# An antibody Fv against a Devosia acyl carrier protein

The target is an acyl carrier protein from Devosia: MATPVLEAIKHIVGDTLGLGARSEKLTASTPLLGHVPELDSLAVVQLAMAIEREFDLTIPDEDFGGELFETVGSLVAYVEARTGAALSVTA

The starting Fv, with VH and VL each numbered sequentially, is: VH: EVQLVQSGAEVKKPGESLRISCKGSGYTSPLDFIEWVRQMPGKGLEWMGDILLEDSVTTYSPSFQGHVTISADKSISTAYLQWSSLKASDTAMYYCARWFQYNGIIFEYWGQGTLVTVSS VL: DIVMTQTPLSLPVTPGEPASISCKSSQSLPPNLNGNYNLTWYLQKPGQSPQLLIYWASKRASGVPDRFSGSGSGTDFTLKISRVEAEDVGVYYCQNEYYSHMTFGQGTKLEIK

In silico complex, binder last:
Amino acid sequence: MATPVLEAIKHIVGDTLGLGARSEKLTASTPLLGHVPELDSLAVVQLAMAIEREFDLTIPDEDFGGELFETVGSLVAYVEARTGAALSVTA
Amino acid sequence: EVQLVQSGAEVKKPGESLRISCKGSGYTSPLDFIEWVRQMPGKGLEWMGDILLEDSVTTYSPSFQGHVTISADKSISTAYLQWSSLKASDTAMYYCARWFQYNGIIFEYWGQGTLVTVSS
Amino acid sequence: DIVMTQTPLSLPVTPGEPASISCKSSQSLPPNLNGNYNLTWYLQKPGQSPQLLIYWASKRASGVPDRFSGSGSGTDFTLKISRVEAEDVGVYYCQNEYYSHMTFGQGTKLEIK
């Protein structure tokens, strides 16, 4: 089942990369940084800013390293941990 | 050089199965989308559906849901359009198109089309 | 799904004169987060596959001459050709996107008269 954060992240990624309706095909496993040539350093900044704006977050510089942008799912997990949105779904 | 090459024209009878192909080359990305478009003789363009090659996630137009199958083999950059039982009304030109973005610019390449003729 | 209605369906034009094609959607579609409408224009020249002309309602695709321009918002979109040339003959299609689906207009056949 898709979550509200997953759906929002898919649309943010889609808008950053100009995917339009195609953004609906993204999944948590969709690879991003290092795999998608369209996601250059400028696009990463634009993506981060859009996430900060949408979820009212601040992403500290130290979090830009590592695995944050590895997949759509890594972005979702990051946001869910900081907004508590995952608490609305009990498995 | 980004190219899309479709399989050759087909002449079939009603009730037969068919799979046609659309093979891409040149550009590679996990965001590689293939669109399928039908054009009946003398008519306009109709979007049938599309597929993300990386994980075979598909979307169908409601008019085509259940009537065709869209699939892919990402290892050879190929998408497929398939009928289990052709009808005379399936006679049309079928195009595939590949959409991608590079440096903020949208590119869209179309295959040459595959003419499918279904007659009794 | 939405219905895309093009007018006119047939457009005879004298070379050198302007042309205008309207595309209307049955529902108002929101722009994306950047404010762009996902409205696309294609040209299918006689005997050829379609080719991309305009994307995001107003952005010309690579190699498209600047005599082509797109505009519009909400439900109403327009493709204009400032001075029609013989090579512009063909059928023009708009396409819009709604959630995960895409829909073409019926096409406008542009002919030299």
């Amino acid at each position: 089942m898709a979550t509200p954060v997953l759906e929002a992240i898919k649309h943010i990624v889609g808008d950053t990369l100009g995917l339009g309706a195609r953004s609906e095909k993204l999944t948590a496993s969709t690879p991003l940084l290092g795999h998608v040539p369209e996601l250059d350093s400028l696009a990463v900044v634009q993506l981060a800013m859009a996430i900060e704006r949408e979820f009212d977050l601040t992403i500290p510089d130290e979090d830009f390293g590592g695995e944050l942008f590895e997949t759509v799912g890594s972005l979702v997990a990051y946001v869910e941990a900081r907004t508590g949105a995952a608490l609305s779904v009990t498995a | 050089e980004v190219q899309l090459v479709q399989s050759g024209a087909e002449v079939k009878k009603p009730g037969e199965s068919l799979r046609i192909s659309c093979k891409g080359s040149g550009y590679t990305s996990p965001l590689d989308f293939i669109e399928w478009v039908r054009q009946m003789p003398g008519k306009g363009l109709e979007w049938m559906g599309d597929i993300l090659l990386e994980d075979s996630v598909t979307t169908y137009s409601p008019s085509f849901q259940g009537h065709v199958t869209i699939s892919a083999d990402k290892s050879i950059s190929t998408a497929y359009l398939q009928w289990s039982s052709l009808k005379a009304s399936d006679t049309a030109m079928y195009y595939c198109a590949r959409w991608f973005q590079y440096n903020g610019i949208i590119f869209e390449y179309w295959g040459q089309g595959t003419l499918v003729t279904v007659s009794s | 799904d939405i219905v895309m209605t093009q007018t006119p369906l047939s457009l005879p034009v004298t070379p050198g004169e302007p042309a205008s094609i309207s595309c209307k959607s049955s529902q108002s579609l929101p722009p994306n987060l950047n404010g762009n409408y996902n409205l696309t224009w294609y040209l299918q020249k006689p005997g050829q596959s379609p080719q991309l002309l305009i994307y995001w309602a107003s952005k010309r695709a690579s190699g498209v001459p600047d005599r082509f321009s797109g505009s519009g918002s909400g439900t109403d979109f327009t493709l204009k050709i400032s001075r029609v040339e013989a090579e512009d003959v063909g059928v023009y299609y708009c396409q819009n996107e709604y959630y995960s689906h895409m829909t073409f207009g019926q096409g406008t056949k542009l002919e030299i008269k």

The structures here are computed, and every effect on binding is a prediction drawn from them, not a measurement.

## The loops around target R22, K25 and T27

Round 1 combines VH L52V, VH D55E and VL S100G, and the variant should bind far less tightly than the starting design. Originally VH L52 lies against target K25, VL S100 rests on target E24, and VH D55 only grazes the target. Shortening the leucine and removing the serine side chain could cost support around E24 and K25, but the variant has no reliable placement from which to check this. The start remains the working design.

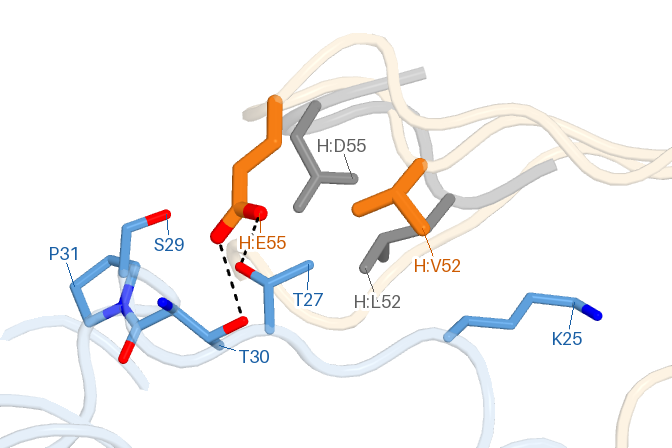
VH D55E and VH L52V near target K25, T27 and S29, with old side chains in gray, new ones in orange and target residues in blue. Here and below, any dashes link polar atoms that lie close in one sampled model; some don't hold up in repeat predictions, and the text doesn't count them.

Round 2 tries VH F33E, VH E35L and VL N32Y, predicted to be a large step backward in binding. In the working design, VH F33 covers target R22 and K25, VH E35 forms a salt bridge with R22, and VL N32 touches target D15. The variant cannot be docked with confidence. Losing both a ring and a charge partner beside R22 is a plausible cause, though the VL edit may contribute.

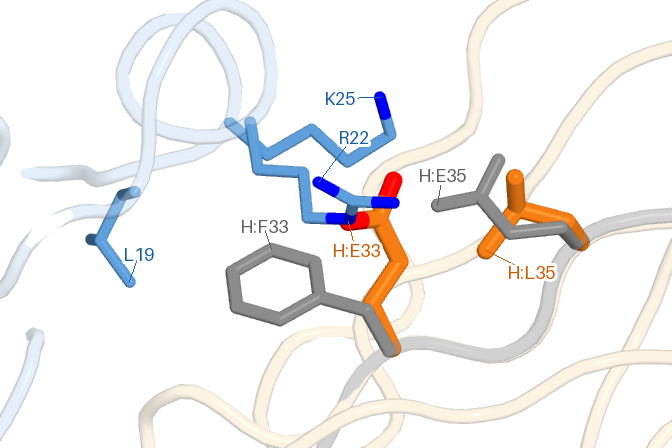
VH F33E and VH E35L near target L19, R22 and K25, with the variant laid onto the earlier pose.

Round 3 takes VH D55E alone, and owing to this edit the modeled complex strengthens. The aspartate hardly reaches the target, whereas the glutamate hydrogen-bonds to target T27 and S29 and packs against T27. The charge is unchanged, so the likely benefit is reach: one more methylene brings the carboxylate to the loop's hydroxyl groups. This also suggests that the trouble in round 1 came from the accompanying edits. VH E55 enters the working design.

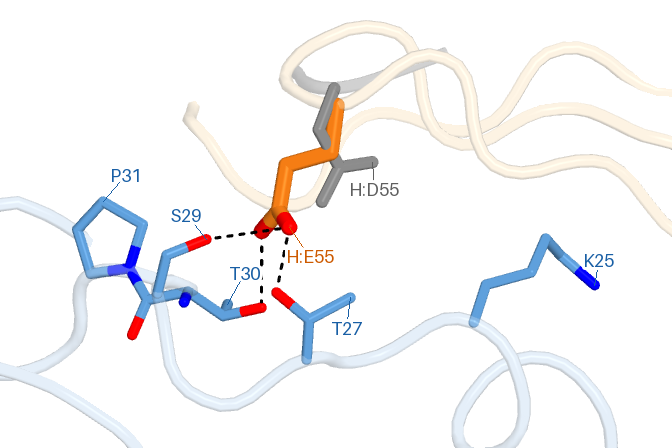
VH D55E beside target T27, S29 and T30.

## CDR-H3 and its neighbors along target L17 to R22

Round 4 brings VH W99F, VH Q101I and VL Y99F, and the modeled complex suggests that together they loosen binding. VH F99 keeps the tryptophan's contacts with target L19 and R22. VH I101 packs on target G18 and E38, but cannot make the glutamine's hydrogen bond to the target L17 backbone. VL position 99 goes from a glancing contact to nothing steady. The lost hydrogen bond is one candidate explanation, and the set is dropped.

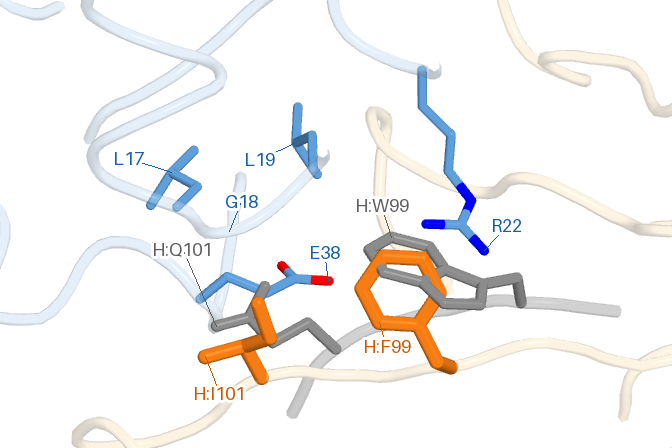
VH Q101I and VH W99F near target L17, G18, L19, R22 and E38.

Round 5 isolates VH W99F, predicted to be about as effective a binder as the working design. Either ring lies against target L19 and R22, so the larger indole seems unnecessary there. Elsewhere, VH S29 gains a hydrogen bond to target E38 while VL W56 loses one to the target G18 backbone, among other exchanges. Round 4's loss therefore probably involves its other edits. The working design keeps VH W99.

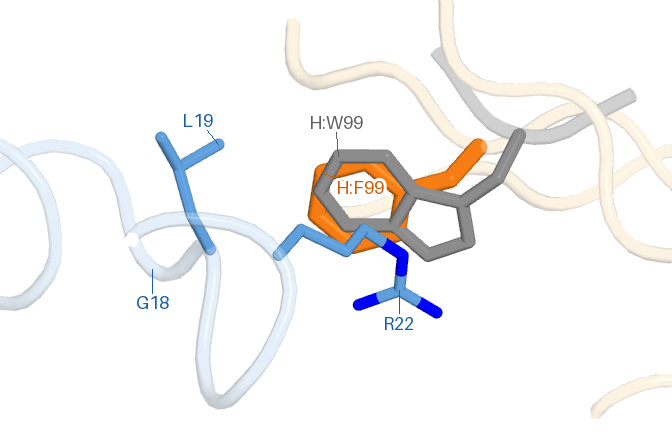
VH W99F against target G18, L19 and R22.

Round 6 combines VH P30T, VH L52I and VL W56Y, which should bind less tightly than the working design. VH T30 gives up the proline's contact with target V36 but adds hydrogen bonds to the backbones of target P31 and H35. VH I52 still touches target K25. VL Y56, however, loses the tryptophan's hydrogen bond and most of its packing at target G18, and VH Q101 and Y102 lose contacts too. The new bonds apparently do not make up for these losses.

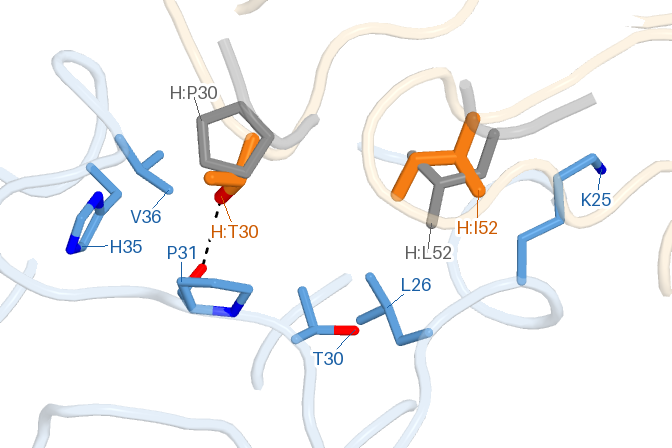
VH P30T and VH L52I near target K25, P31, H35 and V36.

Round 7 tries VH L31S, VH Q101P and VL Y99N, and in terms of predicted binding this is a major setback. The whole pose shifts. VH position 31 moves from target V36 to T30 and P31, VH P101 ends up on target L26 and T30, and VH P30 loses its seat on target P31, H35 and V36. VL N99 makes no lasting contact. Removing a hydrophobic side chain while constraining CDR-H3 with proline may disturb the fit, but the effects cannot be separated.

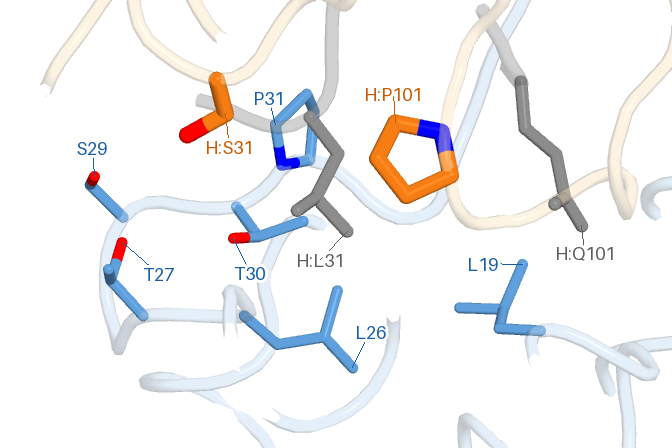
VH L31S and VH Q101P near target L26, T30 and P31, with the old binder laid onto the new pose.

## CDR-H2 at the target T27 to P31 loop

Round 8 makes VH E55Y, and with it the complex is expected to weaken sharply. The tyrosine packs on target P31 but abandons the hydrogen bonds to target T27 and S29. Taken with round 3, this suggests that the site wants a well-placed hydrogen-bond acceptor: aspartate falls short, and a bulky ring settles elsewhere. VH E55 stays.

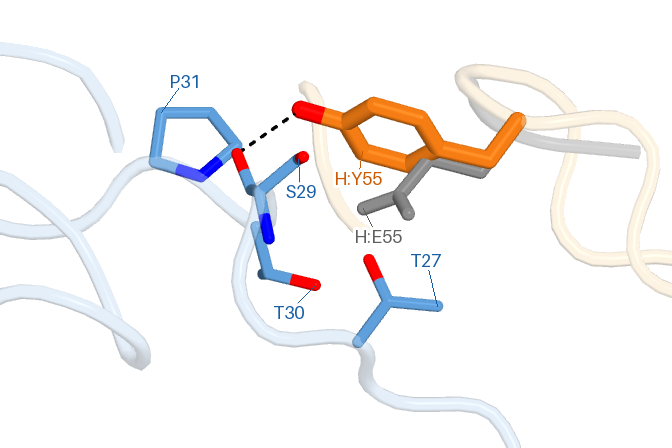
VH E55Y beside target T27, S29, T30 and P31.

## The VL loops around target D15 to R22

Round 9 introduces VH Q101V, VL N38M and VL E97N, and the models suggest essentially no change in binding. VH V101 loses the hydrogen bond to target L17, while VL M38 extends its packing from target G20 to G18. VL N97 keeps the main-chain bond to target A21 but loses the salt bridge to R22, as do VH E35 and E108. The added packing may compensate, but the contacts do not really explain so neutral a result. They do suggest that the VH Q101 hydrogen bond is dispensable. These edits are not kept.

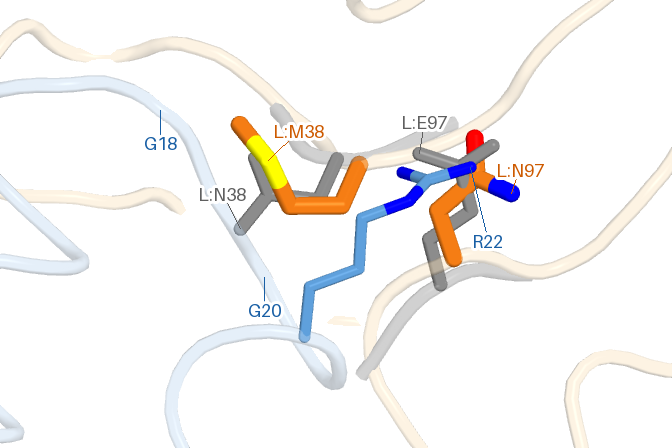
VL E97N and VL N38M near target G18, G20 and R22.

Round 10 makes VL Y98K, predicted to be a stronger binder than the working design. The tyrosine only brushes target A21. The lysine forms a salt bridge with target D15, and its main chain hydrogen-bonds to that of A21. A long, flexible cation suits an exposed aspartate, and nearby VL L33, N38 and S100 also gain hydrogen bonds. These gains appear to outweigh the loss of the VH E35 and E108 salt bridges to target R22. VL K98 is carried forward.

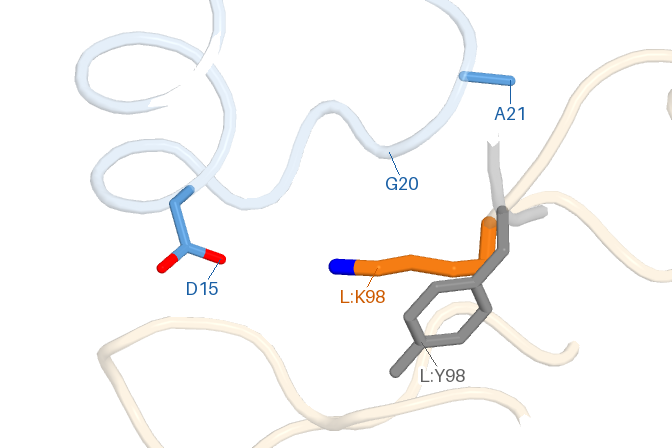
VL Y98K near target D15, G20 and A21.

## The CDR-H1, CDR-H2 and CDR-L1 rim

Round 11 combines VH Y27S, VH F33I and VL L33N, and this variant should bind less tightly than the working design. VH Y27 has little contact to lose. VH I33 keeps target R22 but no longer reaches K25, and VL N33 retains packing on target D15 while losing T16 and the main-chain bond to D15. Reduced nonpolar coverage at these two sites is a reasonable explanation, even though the VH E35 salt bridge to R22 returns.

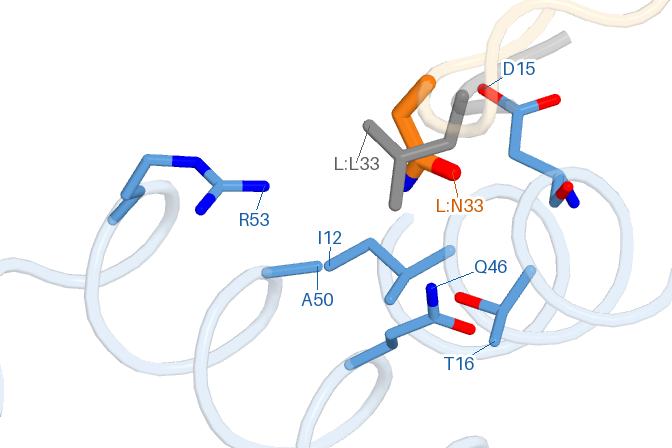
VL L33N near target I12, D15 and T16.

Round 12 tests VH Y27R, predicted to be neither a gain nor a loss. The tyrosine skims target P37, and the arginine finds no steady partner. This tolerance hints that round 11 suffered mainly from its other edits. The working design keeps the tyrosine.

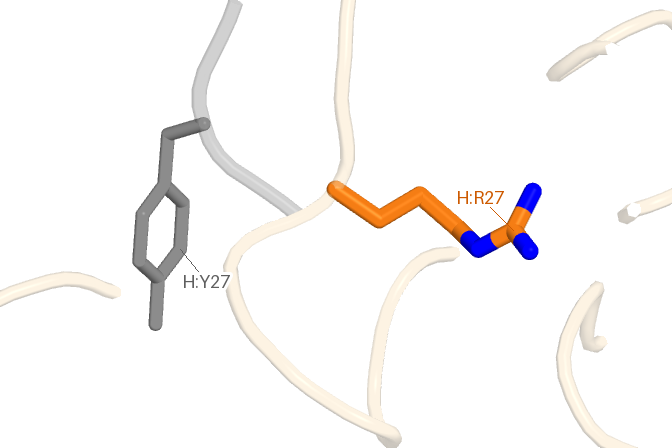
VH Y27R with the old binder laid onto the new pose and no target residue close enough to be drawn.

Round 13 reverses a charge with VH E54R, and the modeled complex holds about as before. The glutamate scarcely meets target P31, while the arginine packs against it. Neither forms a salt bridge with the target, which may be why the sign of the charge matters so little. The edit is left out.

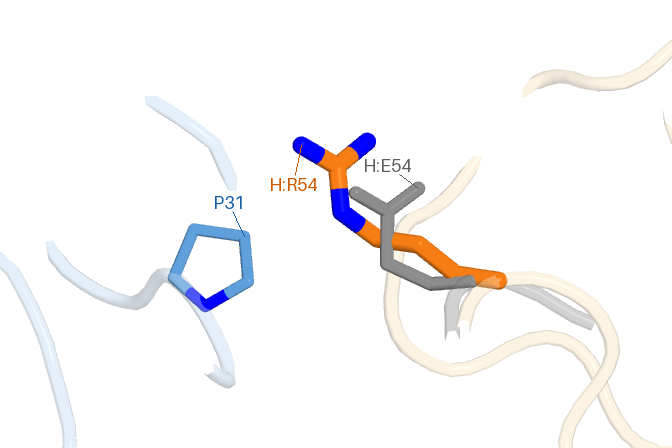
VH E54R beside target P31.

Round 14 makes VL L33F, which the model suggests leaves binding about unchanged. The ring picks up target I12 and A50 and stays on D15, but gives up T16 and the main-chain bond to D15. That looks like an even trade on a helical surface that accepts either large hydrophobe, and VL L33 stays. The VH E35 salt bridge to target R22 reappears here, as in rounds 11 to 13, so it probably says little about any particular edit.

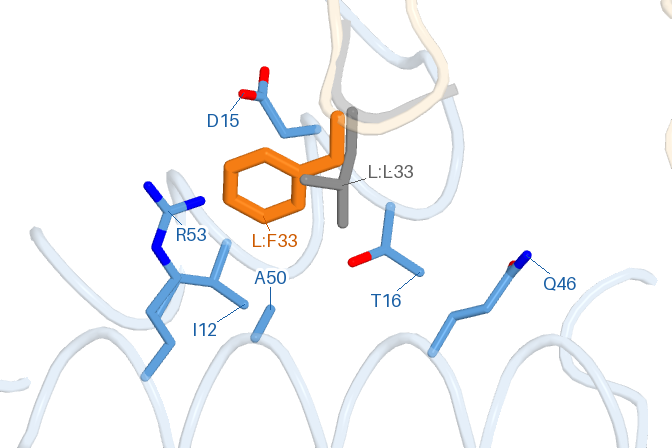
VL L33F near target I12, D15, T16 and A50.

## From target K25 out to H35 and Q46

Round 15 combines VH F33G, VH D50R and VL P31G, predicted to make a far weaker binder. In the working design, VH F33 covers target R22 and K25, VH D50 pairs with K25, and VL P31 is only marginally in contact. No trustworthy pose emerges for the variant. Chemically, it strips away the ring and puts a positive charge beside a lysine, either of which could be costly, and two new glycines may loosen the loops.

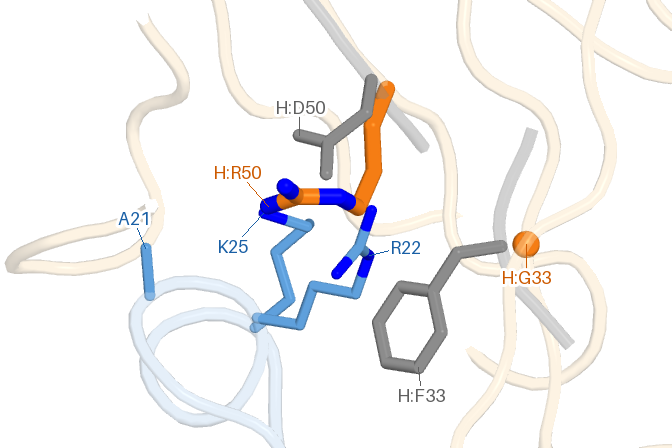
VH D50R and VH F33G near target R22 and K25, with the variant laid onto the earlier pose.

Round 16 brings VH P30A, VH W99F and VL N34F, and the variant should bind more tightly than the working design. VL F34 packs on target D15, T16 and Q46, where the asparagine made only faint contact. VH A30 loses target V36 but keeps P31 and H35. Unlike proline, it has a backbone NH, and it gains a main-chain hydrogen bond with H35. VH F99 adds target G18 to L19 and R22. VH Y27 and S29 now hydrogen-bond to target E38, while VH Q101 and Y102 lose contacts.

Since VH W99F was neutral in round 5, the other two edits are the likelier source of the gain, although neither is tested alone. All three join the working design.

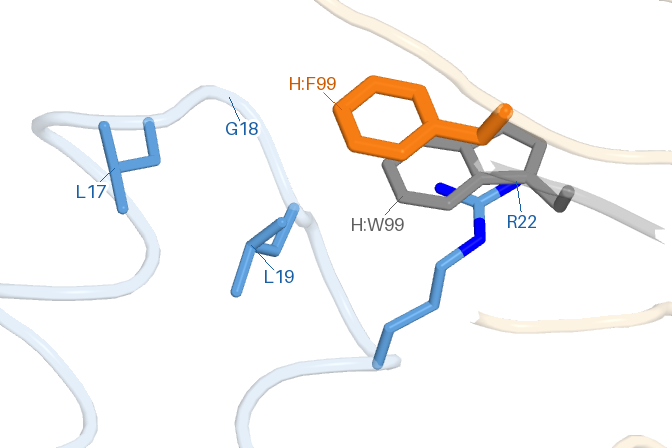
VH W99F near target L17, G18, L19 and R22.

Round 17 tries VH A30K, VH I51Q and VH T59E, a large step backward in predicted binding. VH K30 preserves the alanine's contacts. VH E59 loses the threonine's hydrogen bond to target K25 and forms no salt bridge in its place, despite the complementary charge. VH Q51 has no steady target contact, but replacing a usually inward-facing isoleucine could unsettle CDR-H2. Contacts with target G18 and A21 also slip. The size of the drop is only partly explained, and the set is discarded.

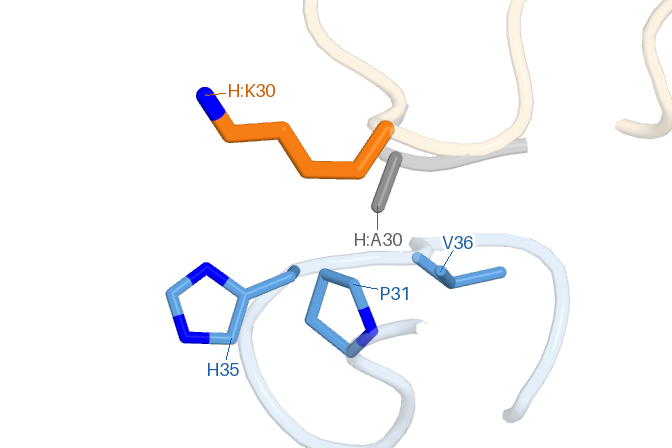
VH A30K beside target P31, H35 and V36.

## The whole interface

The best design is that of round 16, carrying VH P30A, D55E and W99F with VL N34F and Y98K. It is predicted to bind far better than the start, with a confidently modeled interface.

Its sequence is: VH: EVQLVQSGAEVKKPGESLRISCKGSGYTSALDFIEWVRQMPGKGLEWMGDILLEESVTTYSPSFQGHVTISADKSISTAYLQWSSLKASDTAMYYCARFFQYNGIIFEYWGQGTLVTVSS VL: DIVMTQTPLSLPVTPGEPASISCKSSQSLPPNLFGNYNLTWYLQKPGQSPQLLIYWASKRASGVPDRFSGSGSGTDFTLKISRVEAEDVGVYYCQNEKYSHMTFGQGTKLEIK

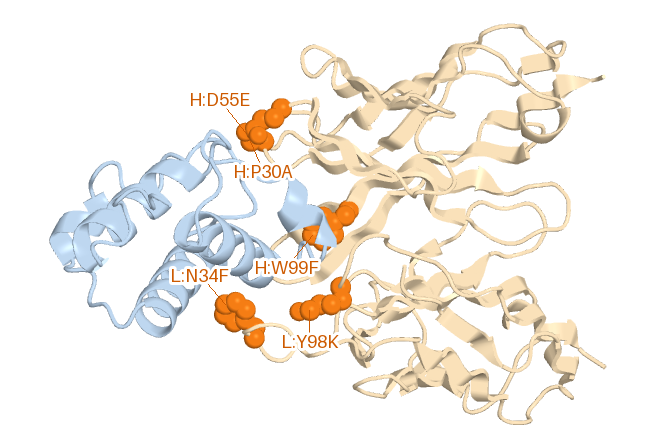
The final complex, with the target in pale blue, the binder in pale orange and side chains that differ from the start as orange spheres.

At the center, the predictions favor aromatic rings and acids around target L19, R22 and K25. VH F33 and F99 provide the packing, VH E35, VH E108 and VL E97 pair with R22, and VH D50, L52 and T59 hold K25. Individual salt bridges to R22 come and go, but every variant that replaces VH F33 fares worse, always alongside other edits.

The clearest single-edit preferences are glutamate at VH 55, long enough to reach target T27, S29 and T30, and lysine at VL 98. The lysine's salt bridge to target D15 is not evident in the final model, so its mechanism is less certain. The models also favor large hydrophobes at VL 33 and 34 against the target's I12 to T16 helix. Alanine at VH 30 and leucine at VH 31 suit target P31, H35 and V36, while VH 27 and 54 tolerate substitution.

The predictions argue against tyrosine at VH 55 and, less directly, against a positive charge facing target K25, proline at VH 101, or smaller side chains at the central packing positions.